# Side-chain edits in a nanobody against the HigA antidote protein

The target is a bacterial addiction module antidote protein of the HigA family.

Target sequence: MKMHNPPHPGEILREMYLAPLDLSVTRAAEGLGVTRKALSELVNGHTDVSRDMAIRLAKAFPKTDIRFWLDLQLQYDTWQAEQRAGSIKVNPFSAPLAPA

Starting nanobody, numbered sequentially rather than by an antibody scheme: EVQLVESGGGVVQPGGSLRLSCAASGFTFSDYIMSWVRQAPGKGPEWVSSIRDDNGSTLYADSVKGRFTISRDNSKNTLYLQMNSLRPEDTALYYCAKELDVFRFGEYSSQGTLVTVSS

The two are predicted to dock like this:
């Protein structure tokens, strides 16, 4: 089911997972095994949750799983795609007609 | 067999208030973030608010911030949404969800509770 205007997964990570533990971006990046820049761009909504990041987040927050983080990204991407769909023009492909 | 039962919806005039409840069973309620989600006619589900399991930290959609308050009572396995200063655009069917599982909404049997804001 498609959500209406879902939050970026980085906002969820920042506000519901990192902030409640008083984890700075620097300390969280160290624990996740990523650069501070990579995590900062994610939590600020500038980059996506990758497959690799989803694995790392699922391990760091074991009540979540890999699917959880990727599904958050999918919902966000679907909403963003729907907002620009009208500006992209592609006609349906058609089945070949029988020769006359 | 997760079960979530919403109640407290109704018809209210703009500016009014309602308090929604969600009774949870079939899982350890106190272990999970809980969320409210709503679906207005002709729209997909919209995340409204979430509340953490352990310290009660909350997050709200911008559209409801300052007007809605999420809360929980882990001893009663119950989630609440206090809705104040209601507007016509808040009219929707309201659901609770475990975590942010709104994208797998059909996995749980839930009726929701209808809130109608109209003059």

All structures and outcomes here are computed predictions that have not been checked by experiment.

## Variant 1: D101N

D101N leaves predicted binding about the same. The binder's D101 has no stable partner on the target, whereas asparagine, its neutral counterpart, forms a hydrogen bond with target D71. Nearby, binder E99 replaces L100 against target F68. These changes bring no net benefit, and the starting design remains the running best.

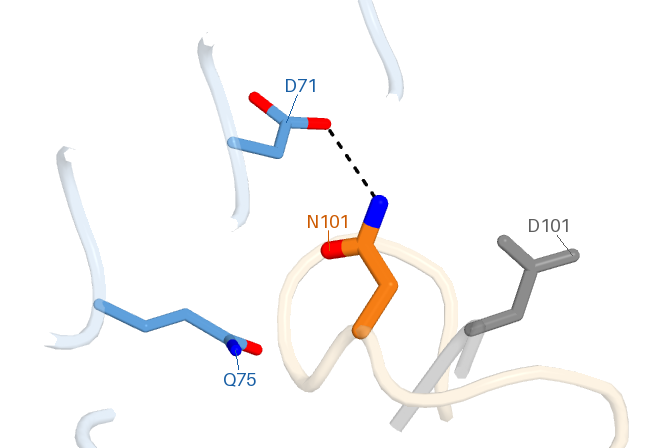
D101N beside target D71 and Q75, with the old side chain in gray, the new one in orange and target residues in blue. In every panel, a dashed line is a polar contact in that particular model; the description keeps to bonds found in a majority of the models.

## Variant 2: S50L

S50L makes no appreciable difference to the predicted stability of the complex. Serine only grazes target M16, while leucine rests against it. The added hydrophobic contact may be offset by binder F105 parting from target M1. The edit is not kept.

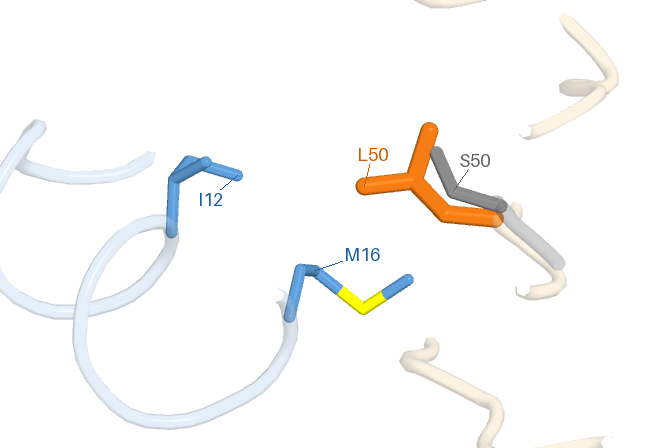
S50L with target I12 and M16.

## Variant 3: I51V and D53W

Together, I51V and D53W give a predicted gain. Binder position 51 stays at the fringe of target M16. Position 53 trades a salt bridge with target K63 for contact between tryptophan and target Y17, while binder D31 moves against K63. Among other shifts, binder R52 loses its hydrogen bond to the target backbone and S57 gains one.

Covering an aromatic surface may be worth more than the original ion pair, although the effects of the two edits cannot be separated. Both enter the running best.

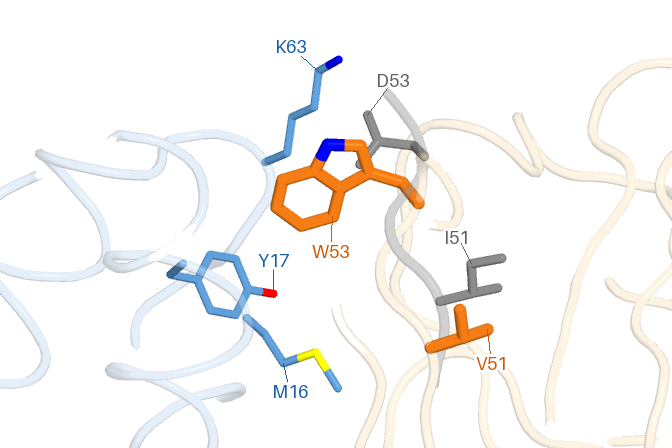
D53W and I51V with target M16, Y17 and K63.

## Variant 4: D31Q and V102F

Combining D31Q with V102F is predicted to destabilize the complex. Neutral Q31 gives up the salt bridge to target K63 and makes a backbone hydrogen bond instead. Binder V102 fits among target M1, M3 and Q75, with a backbone hydrogen bond to Q75; the larger phenylalanine meets M3, P7 and L72. The lost charge, the added bulk or both could be responsible, and neither edit is retained.

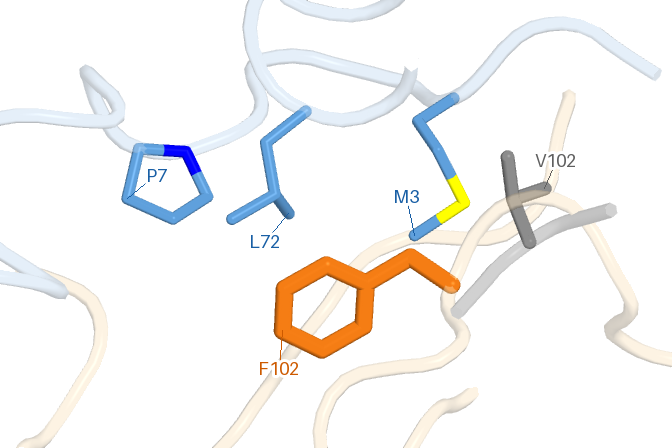
V102F with target M3, P7 and L72, the old binder superimposed on the new pose.

## Variant 5: W53D and F103E

W53D with F103E produces a large predicted loss. Binder position 53 leaves target Y17 and recovers its salt bridge to K63. The binder's F103 ring lies along D71, L74 and Q75 of a target helix; glutamate instead pairs with target R67 but sits near the negative charge of D71. Salt bridges appear to be poor compensation for these aromatic contacts, though each edit's share is unknown. The running best stands.

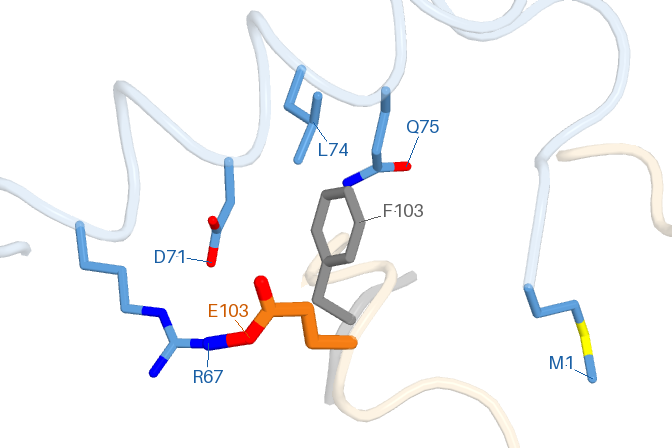
F103E with target M1, R67, D71, L74 and Q75.

## Variant 6: R52S

R52S is predicted to stabilize the complex. Arginine touches target M16 and P20. Serine keeps the P20 contact, and binder S50 now settles against M16. A small neutral residue may let this part of the binder sit more comfortably on the helix, without the cost of holding a charge against nonpolar side chains. R52S joins I51V and D53W in the running best.

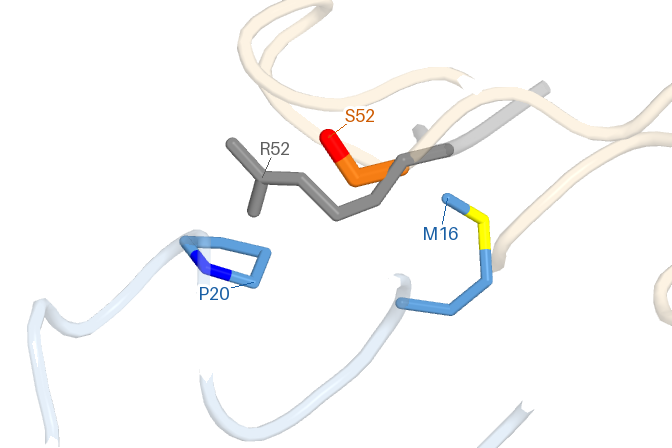
R52S with target M16 and P20.

## Variant 7: R104K

Predicted binding is essentially unchanged by R104K. Arginine forms a salt bridge with target D65, whereas lysine, despite having the same charge, finds no lasting partner. The bridge may contribute little, or a new contact between binder L100 and target P7 may make up for it. R104 stays.

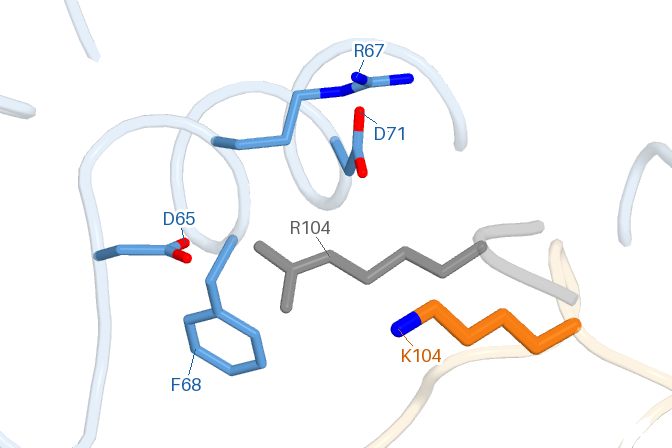
R104K with target D65, R67, F68 and D71.

## Variant 8: E99Y

E99Y brings neither a predicted gain nor a loss. Both side chains touch target F68, and tyrosine adds a hydrogen bond to the backbone of target K63. Such a bond replaces bonds to water, which may explain why it yields so little. The edit is set aside.

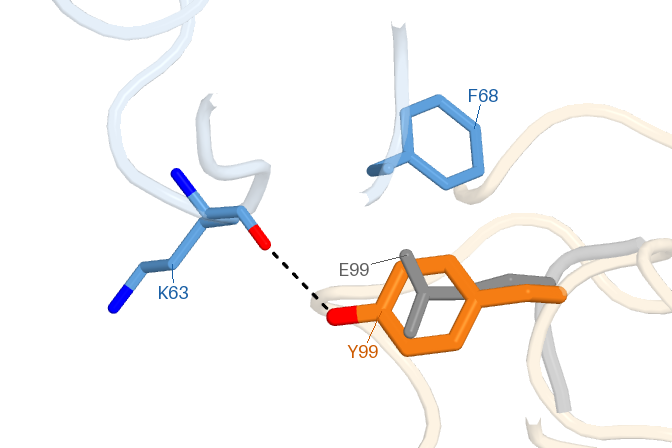
E99Y with target K63 and F68.

## Variant 9: D101N

On the present running best, D101N gives a predicted gain. Binder D101 now lies close to target D71, so like charges face each other. Asparagine keeps nearly the same shape, removes the charge and forms a hydrogen bond with D71. The neighboring binder L100 shifts from target I12 and L72 to M3 and P7, adding a backbone hydrogen bond to Q75.

The same edit is neutral in variant 1, where D101 has no persistent target contact. Since the bond to D71 forms in both cases, relief of repulsion is a plausible source of the difference. D101N is carried forward.

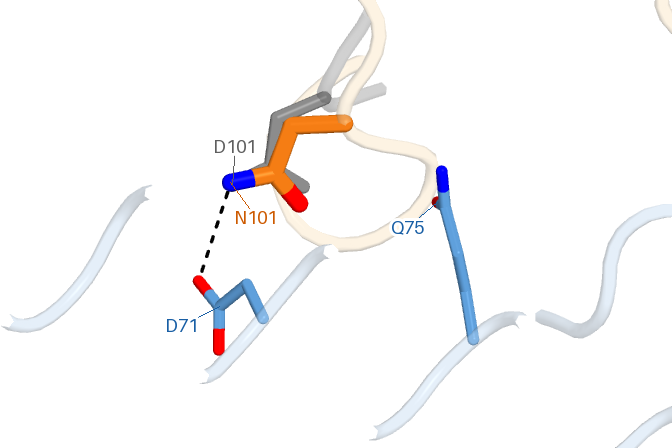
D101N with target D71 and Q75.

## Variant 10: W53L and L59N

The pair W53L and L59N is predicted to destabilize the complex severely. Binder W53 spans target Y17, P20 and L21, a nonpolar patch with which the smaller leucine keeps no regular contact. Binder N59 preserves leucine's contacts with target E11 and E15 and adds a hydrogen bond to E11. The vacated patch is the likelier cause, although the edits are not tested separately. Neither is kept.

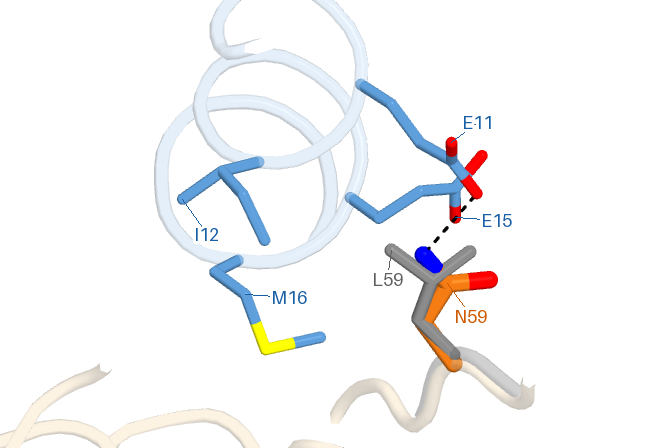
L59N with target E11, I12, E15 and M16.

## Variant 11: V102F

V102F alone results in a predicted loss. Phenylalanine retains the contact with target M3 and the backbone hydrogen bond to Q75, but lacks valine's close fit against M1 and Q75. Binder L100 also loses its bond to Q75, and binder F105 leaves M3. The ring seems too bulky for this site, a reading consistent with variant 4. V102 remains.

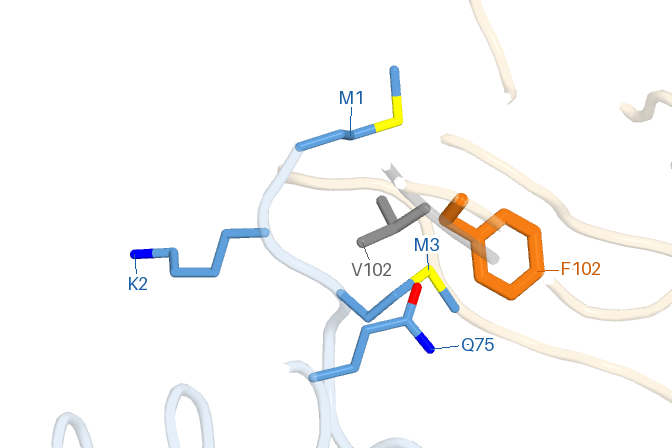
V102F with target M1, K2, M3 and Q75.

## Variant 12: E99W

With E99W, predicted stability stays level. Tryptophan lies against target F68 as glutamate does, while binder L100 slips back toward target I12 and L72 and loses its bond to Q75. As with tyrosine, an aromatic ring at binder position 99 offers no evident advantage, and E99 is retained.

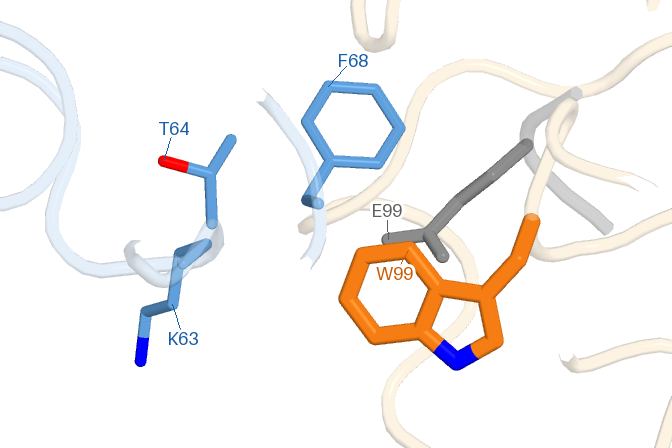
E99W with target K63, T64 and F68.

## Variant 13: F103P

F103P is predicted to destabilize the complex. Proline keeps none of the ring's contacts with target D71, L74 and Q75, and the hydrogen bonds from binder L100 to Q75 and from binder N101 to D71 disappear. Besides offering less surface, proline restricts the backbone and may distort the surrounding loop. The running best keeps F103.

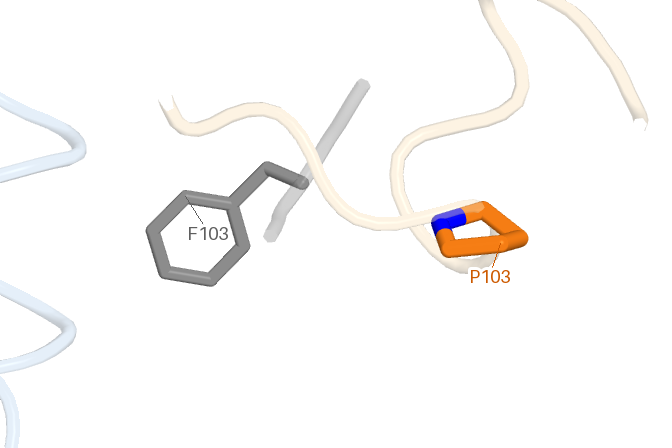
F103P, with the old binder superimposed on the new pose and no target residue near enough to draw.

## Variant 14: W53G and L59R

W53G and L59R together cause a large predicted loss. Glycine has no side chain to cover target Y17, P20 and L21. At binder position 59, arginine exchanges leucine's contacts with target E11 and E15 for a salt bridge to E11. The parallel with variant 10 points toward the missing tryptophan, but harm from arginine cannot be excluded. Both edits are dropped.

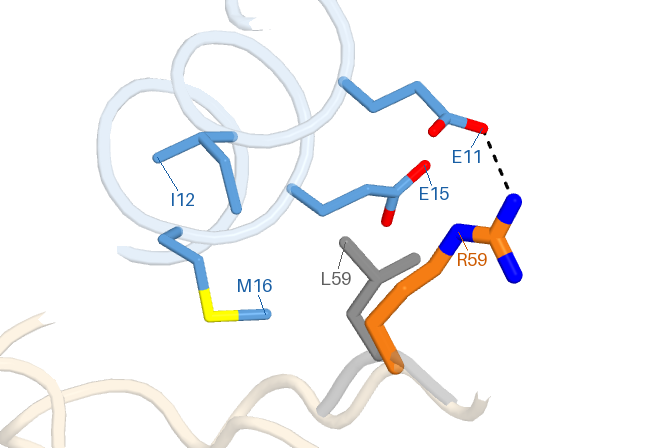
L59R with target E11, I12, E15 and M16.

## Variant 15: S57D

S57D has little effect on predicted binding. Serine touches target P20 and donates a hydrogen bond to the backbone of target E15. Aspartate loses that bond but contacts both A19 and P20, which suggests that the bond is replaceable. S57 stays in the running best.

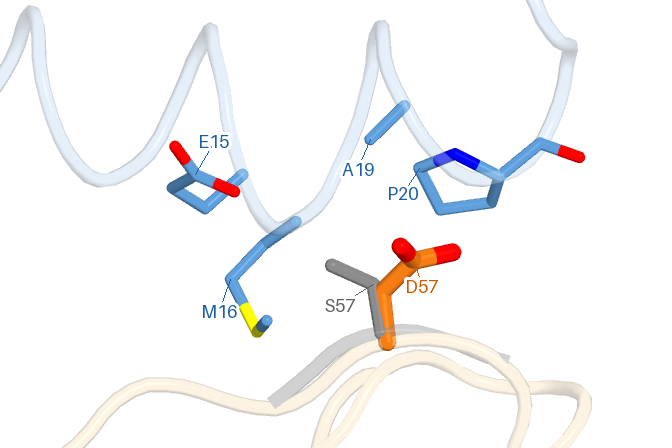
S57D with target E15, M16, A19 and P20.

## Variant 16: F103V

For F103V, the result is a predicted loss. Valine still reaches target D71 but falls short of L74 and Q75, and binder L100 loses its backbone bond to Q75. Hydrophobic character alone therefore seems insufficient. Taken with the glutamate and proline variants, this suggests a need for the reach and broad face of the ring. The edit is not adopted.

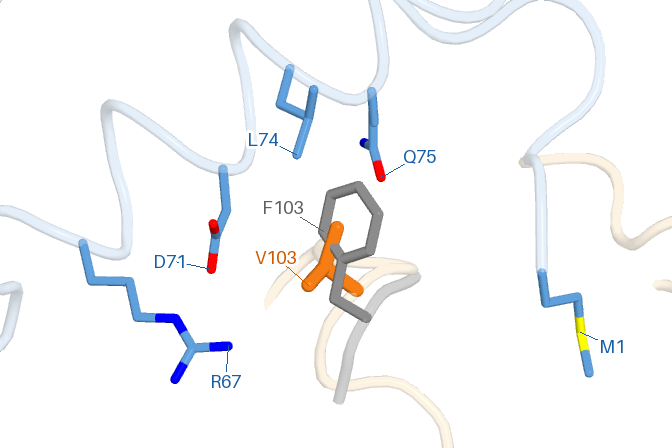
F103V with target M1, R67, D71, L74 and Q75.

## Variant 17: L59H

L59H is predicted to be roughly neutral. Leucine lies against target E11 and E15; histidine keeps the E15 contact and forms a hydrogen bond with E11, while binder W47 parts from target M3. Glutamates offer both a nonpolar stem and a polar tip, which may be why either partner serves. The running best is unchanged.

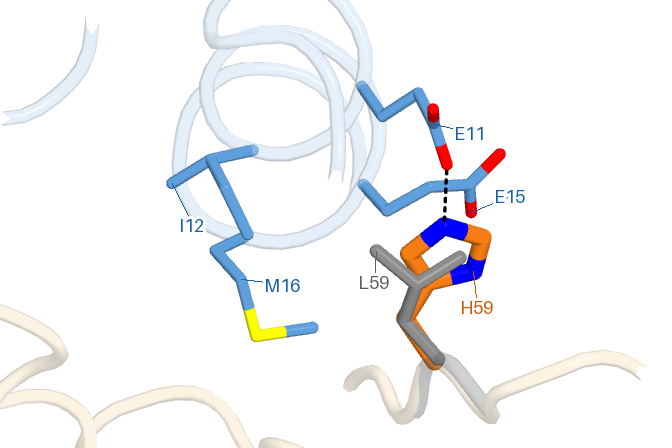
L59H with target E11, I12, E15 and M16.

## Variant 18: S57L

S57L is predicted to destabilize the complex strongly. Leucine loses serine's hydrogen bond to the backbone of target E15 and touches A19 and P20. Aspartate makes the same exchange without penalty, so the contacts do not explain the loss. The site may tolerate small polar groups better than a bulky nonpolar one. S57 is retained.

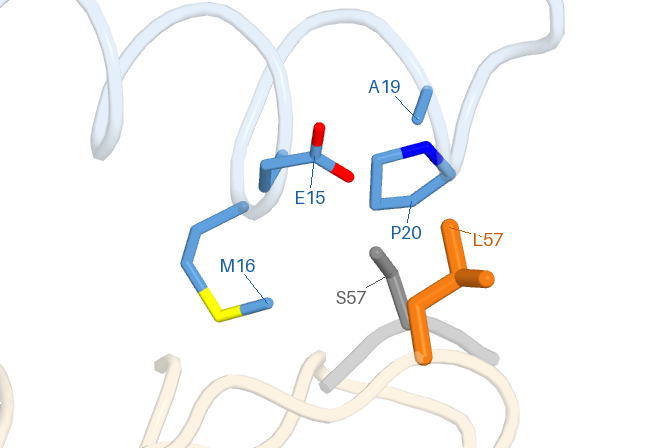
S57L with target E15, M16, A19 and P20.

## The final design

The best design overall is variant 9, which carries I51V, R52S, D53W and D101N and represents a large predicted gain over the start.

Final sequence: EVQLVESGGGVVQPGGSLRLSCAASGFTFSDYIMSWVRQAPGKGPEWVSSVSWDNGSTLYADSVKGRFTISRDNSKNTLYLQMNSLRPEDTALYYCAKELNVFRFGEYSSQGTLVTVSS

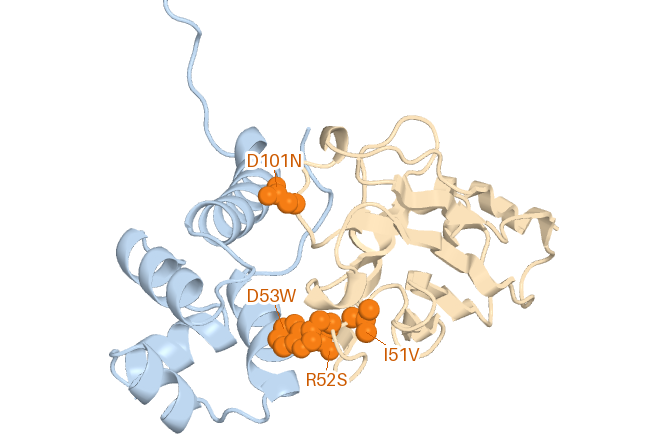
The whole final complex, with the target in pale blue, the binder in pale orange and the side chains that differ from the start as orange spheres.

## What this target wants from a binder

The predictions favor aromatic cover on two helical surfaces: binder W53 over target Y17, P20 and L21, and binder F103 along target D71, L74 and Q75. Single edits support the role of F103, while the case for W53 rests on paired edits. Around these rings, the favored binder residues are a small S52 beside target P20, a neutral, hydrogen-bonding N101 facing target D71, a compact V102 among target M1, M3 and Q75, and serine or aspartate at position 57.

In the modelled complex, binder P45, E46 and W47 also hold the target's N-terminal loop, and binder I33 meets target M16 and Y17, though none of these is varied. The salt bridge from binder D31 to target K63 may be worth preserving. Binder positions 50, 59, 99 and 104 accept the single edits tried without predicted benefit.

The predictions argue against shrinking the aromatic residues at binder positions 53 and 103, placing an acidic group next to target D71, and putting a bulky hydrophobic side chain at binder position 57 or 102. An extra hydrogen bond or salt bridge is not in itself a reason to expect tighter binding.